The binder covers a patch of the pyridoxamine 5'-phosphate oxidase putative domain-containing protein from Nocardia that is made of several loops, a short strand and the edge of a helix. The patch mixes small and hydrophobic residues with acidic ones. The binder is a helical miniprotein of 91 residues. All structures are computed, and the effect of each edit on binding is judged from the modelled interface rather than measured.

Target sequence: MSLPRTTSKSLSDSEIRQLAARIEAGQKPTVWFTAAAVGIEAGRSGKVVGMADPSEPDYLRVRPAGSTDTLAFSPSELTLASPHRRGRR

Starting binder sequence: SLRRIFRRFLDELRRNGVSEEVVRIIERLLDELRRDLEEARRRGDKREMYDLAMDYFRRIHRDLEENDASEGVYDAILRAYFKVKREIANQ

Predicted starting complex, target first:
Amino acid sequence: MSLPRTTSKSLSDSEIRQLAARIEAGQKPTVWFTAAAVGIEAGRSGKVVGMADPSEPDYLRVRPAGSTDTLAFSPSELTLASPHRRGRR
Amino acid sequence: SLRRIFRRFLDELRRNGVSEEVVRIIERLLDELRRDLEEARRRGDKREMYDLAMDYFRRIHRDLEENDASEGVYDAILRAYFKVKREIANQ
Repeated sequence: MSLPRTTSKSLSDSEIRQLAARIEAGQKPTVWFTAAAVGIEAGRSGKVVGMADPSEPDYLRVRPAGSTDTLAFSPSELTLASPHRRGRR
Repeated sequence: SLRRIFRRFLDELRRNGVSEEVVRIIERLLDELRRDLEEARRRGDKREMYDLAMDYFRRIHRDLEENDASEGVYDAILRAYFKVKREIANQ
């Protein structure tokens, strides 16, 4: 049984569950902004610092790298797939 | 209100060196967004309202980026977008 590789687009339900578990464990997991993000360059990193109620569209609380602000984002604006070849170093 | 959010956003763009020509283009897009949001609100479709806000602000982001947006411009976009989403949540 072979599944296609995930696209480098938005977060999947299983990825969101993993983020939630890591946050409950006291971690601040790294995510990257996609081309769908507004006001932030694609490929920029951020730390997930919390989640609001999943019934809200923008329930992911993220602090972008180099910012002191925690902002609300939707899963479509974020990815766990690091931009490993583009703009890396 | 949306009107106040948009006015402050346009003022921030001006303070960050965005030309009046570009500001007028952005203002037109915001006028369209306001009308589309009002229609979606009347239908009770919050999901559509969020999608509209995202679509318009992605276009605004692209337009400003093509006009040599400074870091202050990106910050202004982010603040305005967040306030609009908050306004939608309170509907």

Each round edits the template, meaning the best binder so far. At the outset this is the starting design, which the model cannot place on the target with confidence.

Round 1 changes phenylalanine 82 to tyrosine in the binder's fourth helix, where the old ring has no dependable contacts. Predicted binding is essentially unchanged, and the template stays. Tyr82 only grazes target Ala72, so a hydroxyl on the same bulky ring seems to add little.

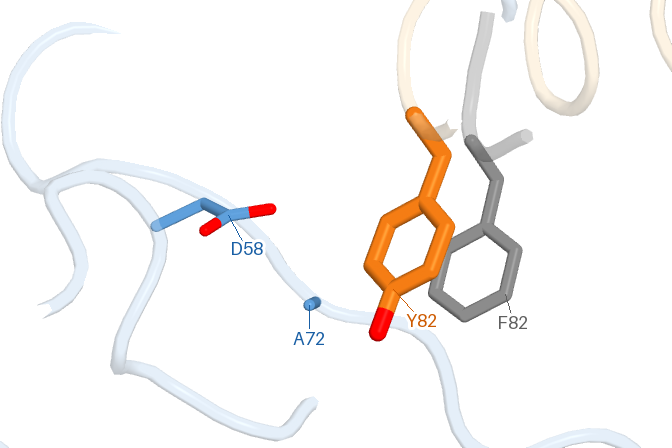
Phenylalanine 82 to tyrosine near target Asp58 and Ala72, with the old side chain in gray, the new one in orange and target residues in blue. Here and below, any dashes link polar atoms that lie close in one sampled model; a bond that most other predictions lack is treated as absent in the text.

Round 2 combines arginine 58 to lysine, in the third helix, with lysine 85 to leucine, in the fourth. Neither old residue has a known partner. The variant is predicted to bind more weakly and is set aside. Its placement is also uncertain, so no contacts explain the result.

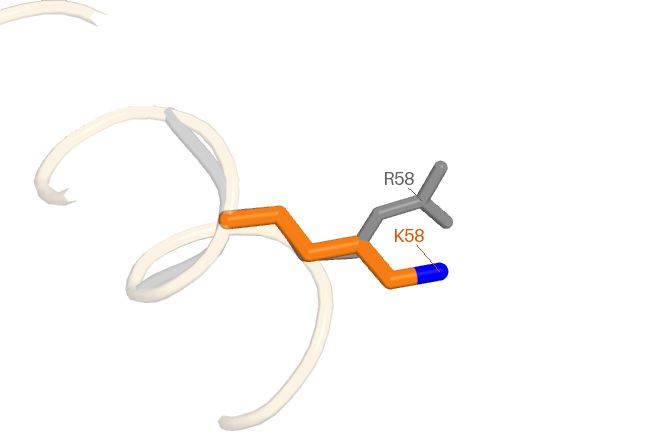
Arginine 58 to lysine, with the old binder overlaid on the new pose and no target residue near enough to draw.

Round 3 returns to the unplaced aromatic ring, changing phenylalanine 82 to glutamine. The modelled interface improves greatly, and this variant becomes the template. Gln82 lies against target Leu71 and hydrogen-bonds to the backbone of Ala72. A strand's edge can expose backbone groups that an amide pairs with well, and this bond probably helps fix the binder in place.

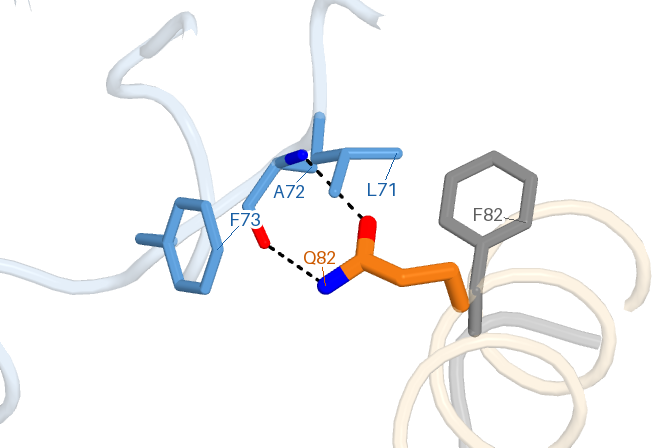
Phenylalanine 82 to glutamine beside target Leu71, Ala72 and Phe73.

Round 4 changes tyrosine 50 to leucine and lysine 85 to alanine. Tyr50, in the third helix, rests on target Glu56, Pro57 and Asp58. Lys85 packs against Asp58, forms a salt bridge with it and hydrogen-bonds to the Ala72 backbone. The pair is predicted to bind much more weakly and is dropped. No reliable pose remains. Both replacements are smaller and may leave this acidic loop poorly covered, but their effects cannot be separated.

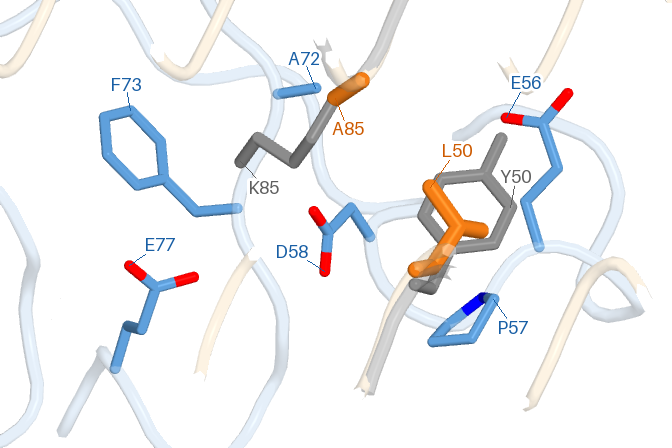
Tyrosine 50 to leucine and lysine 85 to alanine, overlaid on the template's pose near target Glu56, Pro57, Asp58 and Ala72.

Round 5 pairs isoleucine 77 to valine with lysine 85 to arginine. Ile77, in the fourth helix, touches target Gly39, while Lys85 engages Asp58 and Ala72. The modelled interface deteriorates, so the template stands. Val77 still meets Gly39, and Arg85 forms salt bridges with target Asp58 and Glu77 but lacks the bond to Ala72. The extra charge pairing apparently fails to offset that loss or the smaller valine.

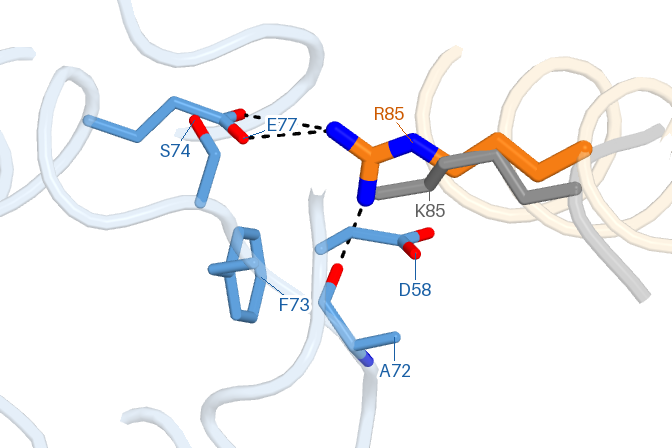
Lysine 85 to arginine among target Asp58, Ala72 and Glu77.

In round 6 the edits are arginine 47 to leucine and leucine 78 to phenylalanine. Arg47, in the third helix, brushes target Pro57, and Leu78, in the fourth, nestles among Gly39, Leu71 and Phe73. Much weaker binding is predicted, and neither edit is kept. The binder's position becomes uncertain. A rigid ring may be too large for this hydrophobic niche, although losing Arg47 could also matter.

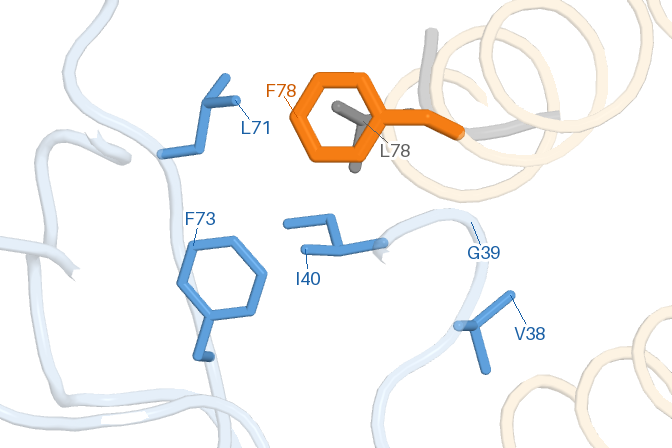
Leucine 78 to phenylalanine with target Gly39, Ile40, Leu71 and Phe73.

Round 7 changes lysine 85 to leucine alone, replacing the partner of target Asp58 and the Ala72 backbone. This variant is predicted to bind more tightly and becomes the template. Leu85 gives up the polar bonds but still packs against Asp58, and binder Gln82 now packs against Ala72 as well. Leucine may allow a closer fit without the cost of burying a charge. The same edit appears in round 2, but there it accompanies Lys58 and lacks Gln82.

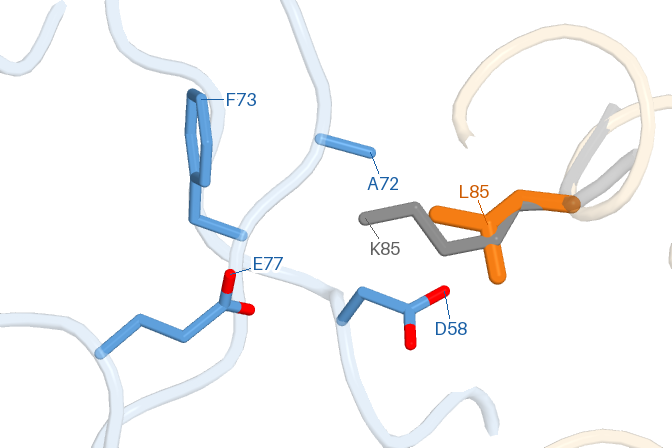
Lysine 85 to leucine near target Asp58, Ala72 and Glu77.

Round 8 changes glutamine 82 to isoleucine, at the residue that lies on target Leu71 and Ala72 and bonds to the latter's backbone. The modelled interface deteriorates sharply, and glutamine stays. The variant has no settled pose, plausibly because a branched hydrocarbon cannot supply that hydrogen bond.

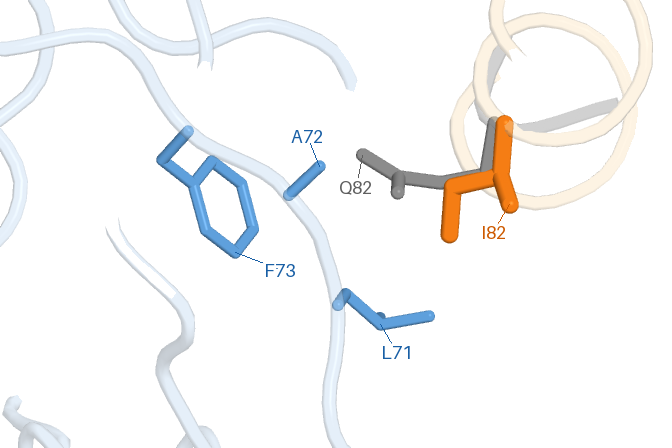
Glutamine 82 to isoleucine, overlaid on the template's pose by target Leu71, Ala72 and Phe73.

Round 9 turns to the third helix with histidine 61 to glutamate. His61 sits against target Gly39 and hydrogen-bonds to its backbone. The edit is rejected, as the variant is predicted to bind far more weakly. The model no longer places it reliably. Glutamate lacks histidine's flat ring and ability to donate a hydrogen bond, and it adds negative charge near an acidic surface.

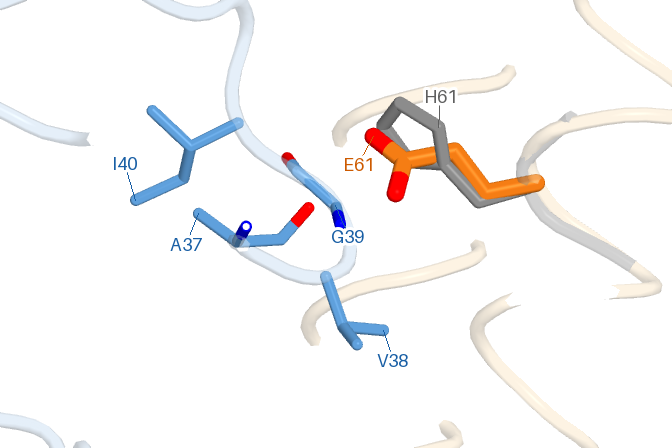
Histidine 61 to glutamate, overlaid on the template's pose along target Ala37, Val38, Gly39 and Ile40.

Round 10 changes tyrosine 81 to phenylalanine in the fourth helix, where the ring leans on target Val38. Predicted binding weakens greatly, and the template is retained. Phe81 still leans on Val38, so the contacts do not explain why the hydroxyl matters.

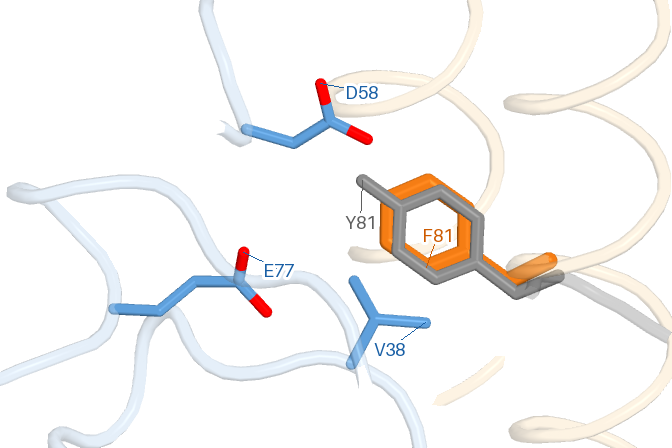
Tyrosine 81 to phenylalanine with target Val38, Asp58 and Glu77.

Round 11 combines arginine 47 to threonine with leucine 78 to alanine. In the current template Arg47 rests on target Pro57, and Leu78 reaches Gly39, Ile40, Leu71 and Phe73. The modelled interface deteriorates severely, and both edits are discarded. No dependable pose emerges. Alanine would leave the niche largely empty, which together with round 6 suggests a need for a medium-sized side chain. Both rounds also remove Arg47, however.

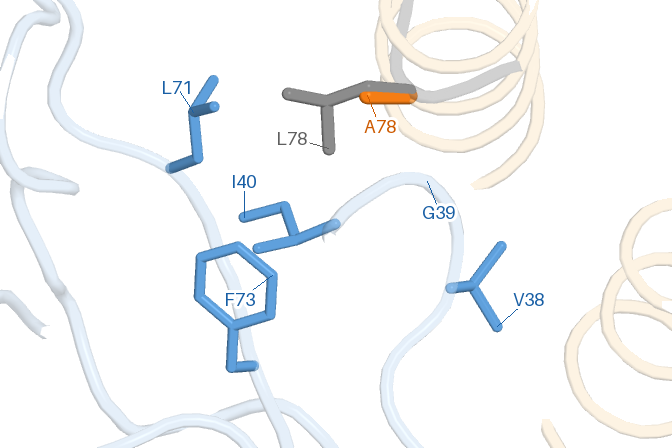
Leucine 78 to alanine, overlaid on the template's pose among target Gly39, Ile40, Leu71 and Phe73.

Round 12 changes methionine 54 to aspartate and glutamine 82 to glutamate. Met54, in the third helix, touches target Glu77, and Gln82 holds the strand at Leu71 and Ala72. The variant is predicted to bind much more weakly and goes no further. Its placement is unresolved. Asp54 could repel target Glu77, while Glu82 loses the amide's hydrogen-bond donor, and either could be responsible.

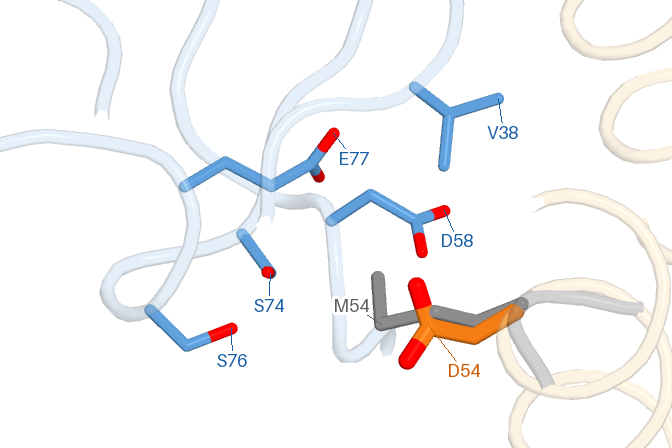
Methionine 54 to aspartate, overlaid on the template's pose near target Val38, Asp58, Ser76 and Glu77.

Round 13 changes histidine 61 to isoleucine, replacing the ring that bonds to target Gly39. A large deterioration of the modelled interface follows, so histidine remains. Ile61 meets Val38 instead, while binder Ile77 loses touch with Gly39 and Leu78 with Phe73. Taken with round 9, this suggests that the histidine's backbone bond helps seat the neighboring helix too.

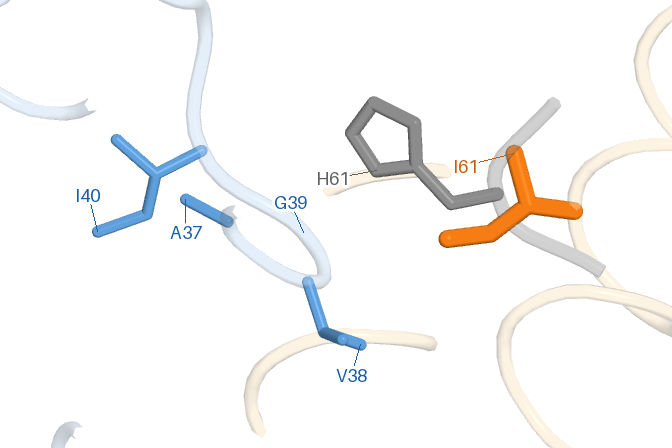
Histidine 61 to isoleucine beside target Val38, Gly39 and Ile40.

In round 14 the edit is glutamine 82 to serine, again at the contact with target Leu71 and Ala72. Far weaker binding is predicted, and the template holds. The pose becomes unreliable. Serine can form hydrogen bonds but is probably too short to reach the strand and pack along it.

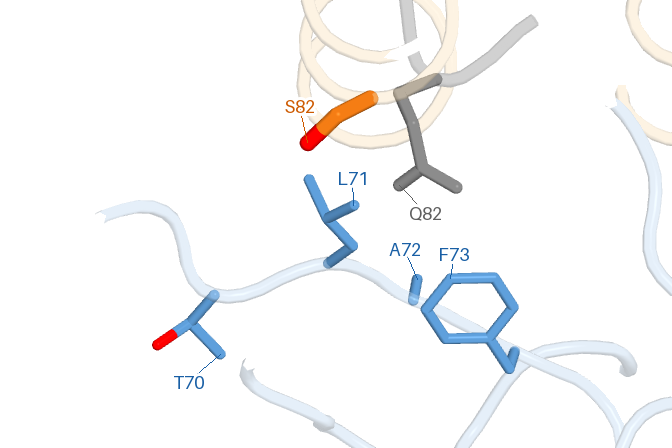
Glutamine 82 to serine with target Thr70, Leu71, Ala72 and Phe73.

Round 15 joins isoleucine 77 to leucine with tyrosine 81 to phenylalanine. The old residues, a helical turn apart, cover target Gly39 and Val38 respectively. The modelled interface deteriorates markedly, and the pair is dropped. The model cannot position this variant confidently. Since Phe81 alone is costly in round 10, little can be concluded about Leu77.

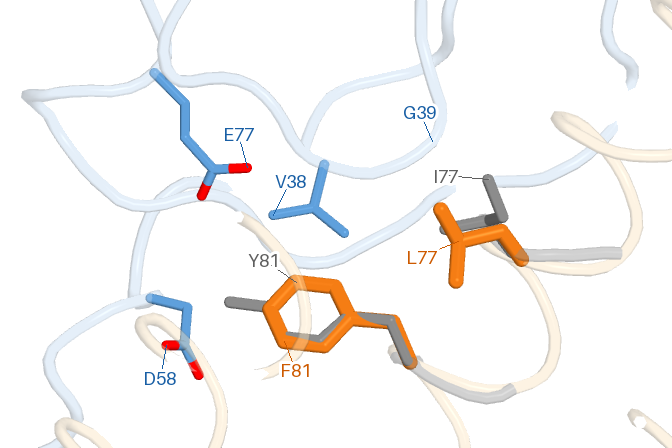
Isoleucine 77 to leucine and tyrosine 81 to phenylalanine, overlaid on the template's pose near target Val38 and Gly39.

Round 16 changes arginine 58 to leucine. Binder Arg58 lies against target Ala36 and hydrogen-bonds to its backbone and to Ser76. The variant is predicted to bind much more weakly, so arginine is kept. No stable placement is found, probably because leucine has neither the reach nor the donors to hold this loop.

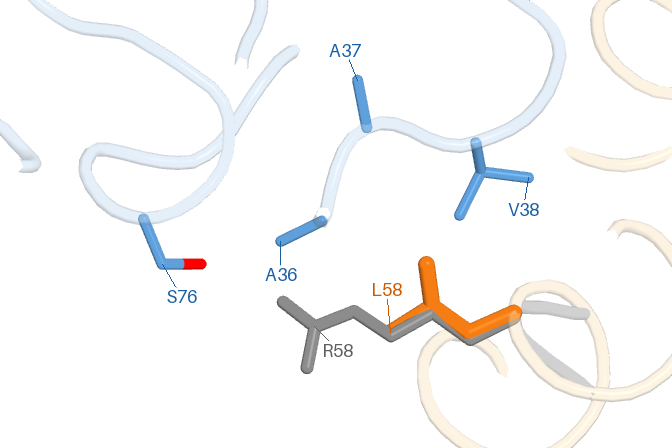
Arginine 58 to leucine, overlaid on the template's pose by target Ala36, Ala37, Val38 and Ser76.

Round 17 changes methionine 54 to histidine and arginine 79 to tyrosine. Met54 touches target Glu77, whereas Arg79, in the fourth helix, has no consistent partner. The modelled interface improves, and both edits enter the template. His54 packs against target Ala36 and bonds to its backbone. Binder Arg58 shifts its backbone bond from Ala36 to Ala37 and also meets Val38. Tyr79 hydrogen-bonds to target Asp69 and lies over Asp69 and Leu71. Both polar rings plausibly extend the interface, but neither is tested alone.

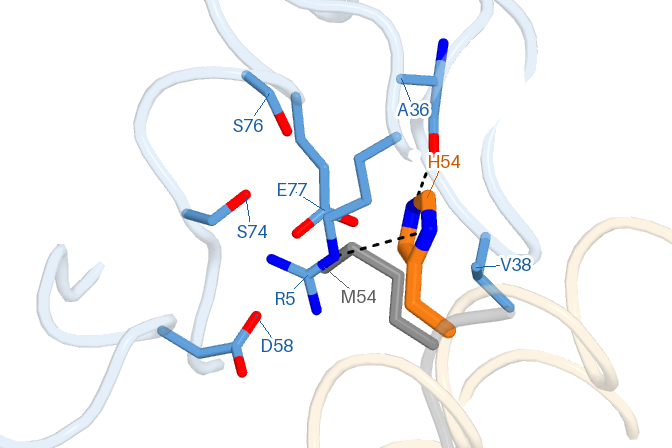
Methionine 54 to histidine near target Ala36, Val38, Ser76 and Glu77.

Round 18 changes glutamate 48 to arginine at a third-helix position with no lasting target contact. Predicted binding is much weaker, and the edit is not retained. Arg48 finds no steady partner either, yet the binder shifts and His54 no longer packs against target Ala36. The effect seems indirect, and the contacts do not reveal its cause.

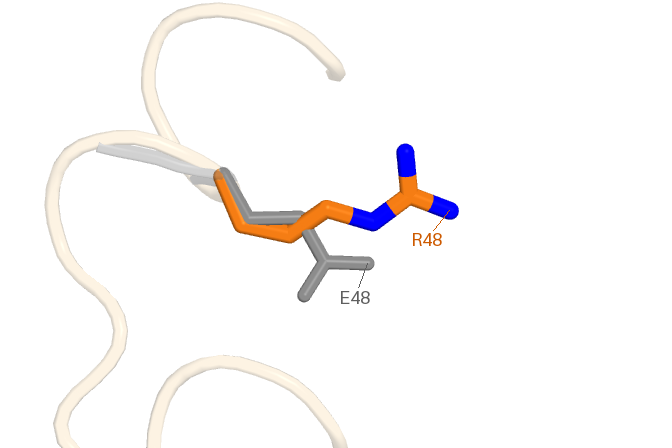
Glutamate 48 to arginine, with the old binder overlaid on the new pose and no target residue within drawing range.

Round 19 combines phenylalanine 57 to methionine with lysine 83 to alanine. Phe57, in the third helix, presses on target Val38, while Lys83, in the fourth, has no regular partner. The modelled interface is about as good as before, and the template stays. Met57 only skims Val38 and Ala83 makes no steady contact, suggesting some tolerance at these positions.

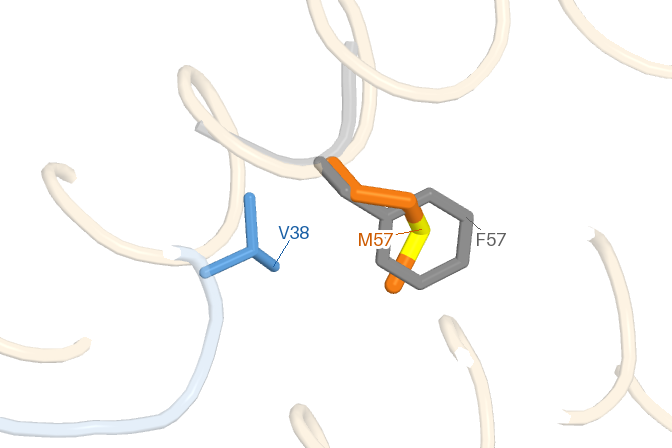
Phenylalanine 57 to methionine beside target Val38.

The best design overall is the template from round 17, carrying His54, Tyr79, Gln82 and Leu85. It has a confidently modelled interface and is predicted to bind far more tightly than the starting design.

Final binder sequence: SLRRIFRRFLDELRRNGVSEEVVRIIERLLDELRRDLEEARRRGDKREMYDLAHDYFRRIHRDLEENDASEGVYDAILYAYQKVLREIANQ

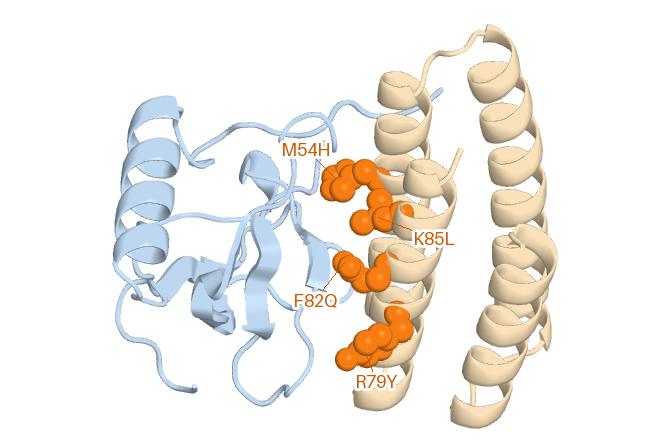
The final complex, with the target in pale blue, the binder in pale orange and side chains that differ from the start as orange spheres.

The predictions favor a binder that hydrogen-bonds to this target's exposed backbone and packs closely around those bonds. Binder position 82 calls for glutamine, a long, neutral amide that reaches target Ala72; aromatic, branched and short replacements all fare worse. The target loop from Ala35 to Gly39 favors hydrogen-bonding side chains from the third helix, particularly Arg58 and His61, joined by His54. In the fourth helix, Leu78 fills the niche formed by target Gly39, Ile40, Leu71 and Phe73, while Ile77 covers Gly39 and Tyr81 covers Val38. At the margins, binder Arg47 and Tyr50 rest on target Pro57, Tyr79 reaches Asp69 and Leu71, and leucine is preferred to lysine at position 85, even beside target Asp58.

The same predictions argue against purely hydrophobic replacements at binder positions 58, 61 and 82, against removing the Tyr81 hydroxyl, and against adding acidic residues to the binding face. Resizing Leu78 also looks unfavorable, though it is tested only alongside another edit. Additional salt bridges are no guarantee of a better modelled interface, and even a charge reversal outside it, as at binder Glu48, can disturb the pose.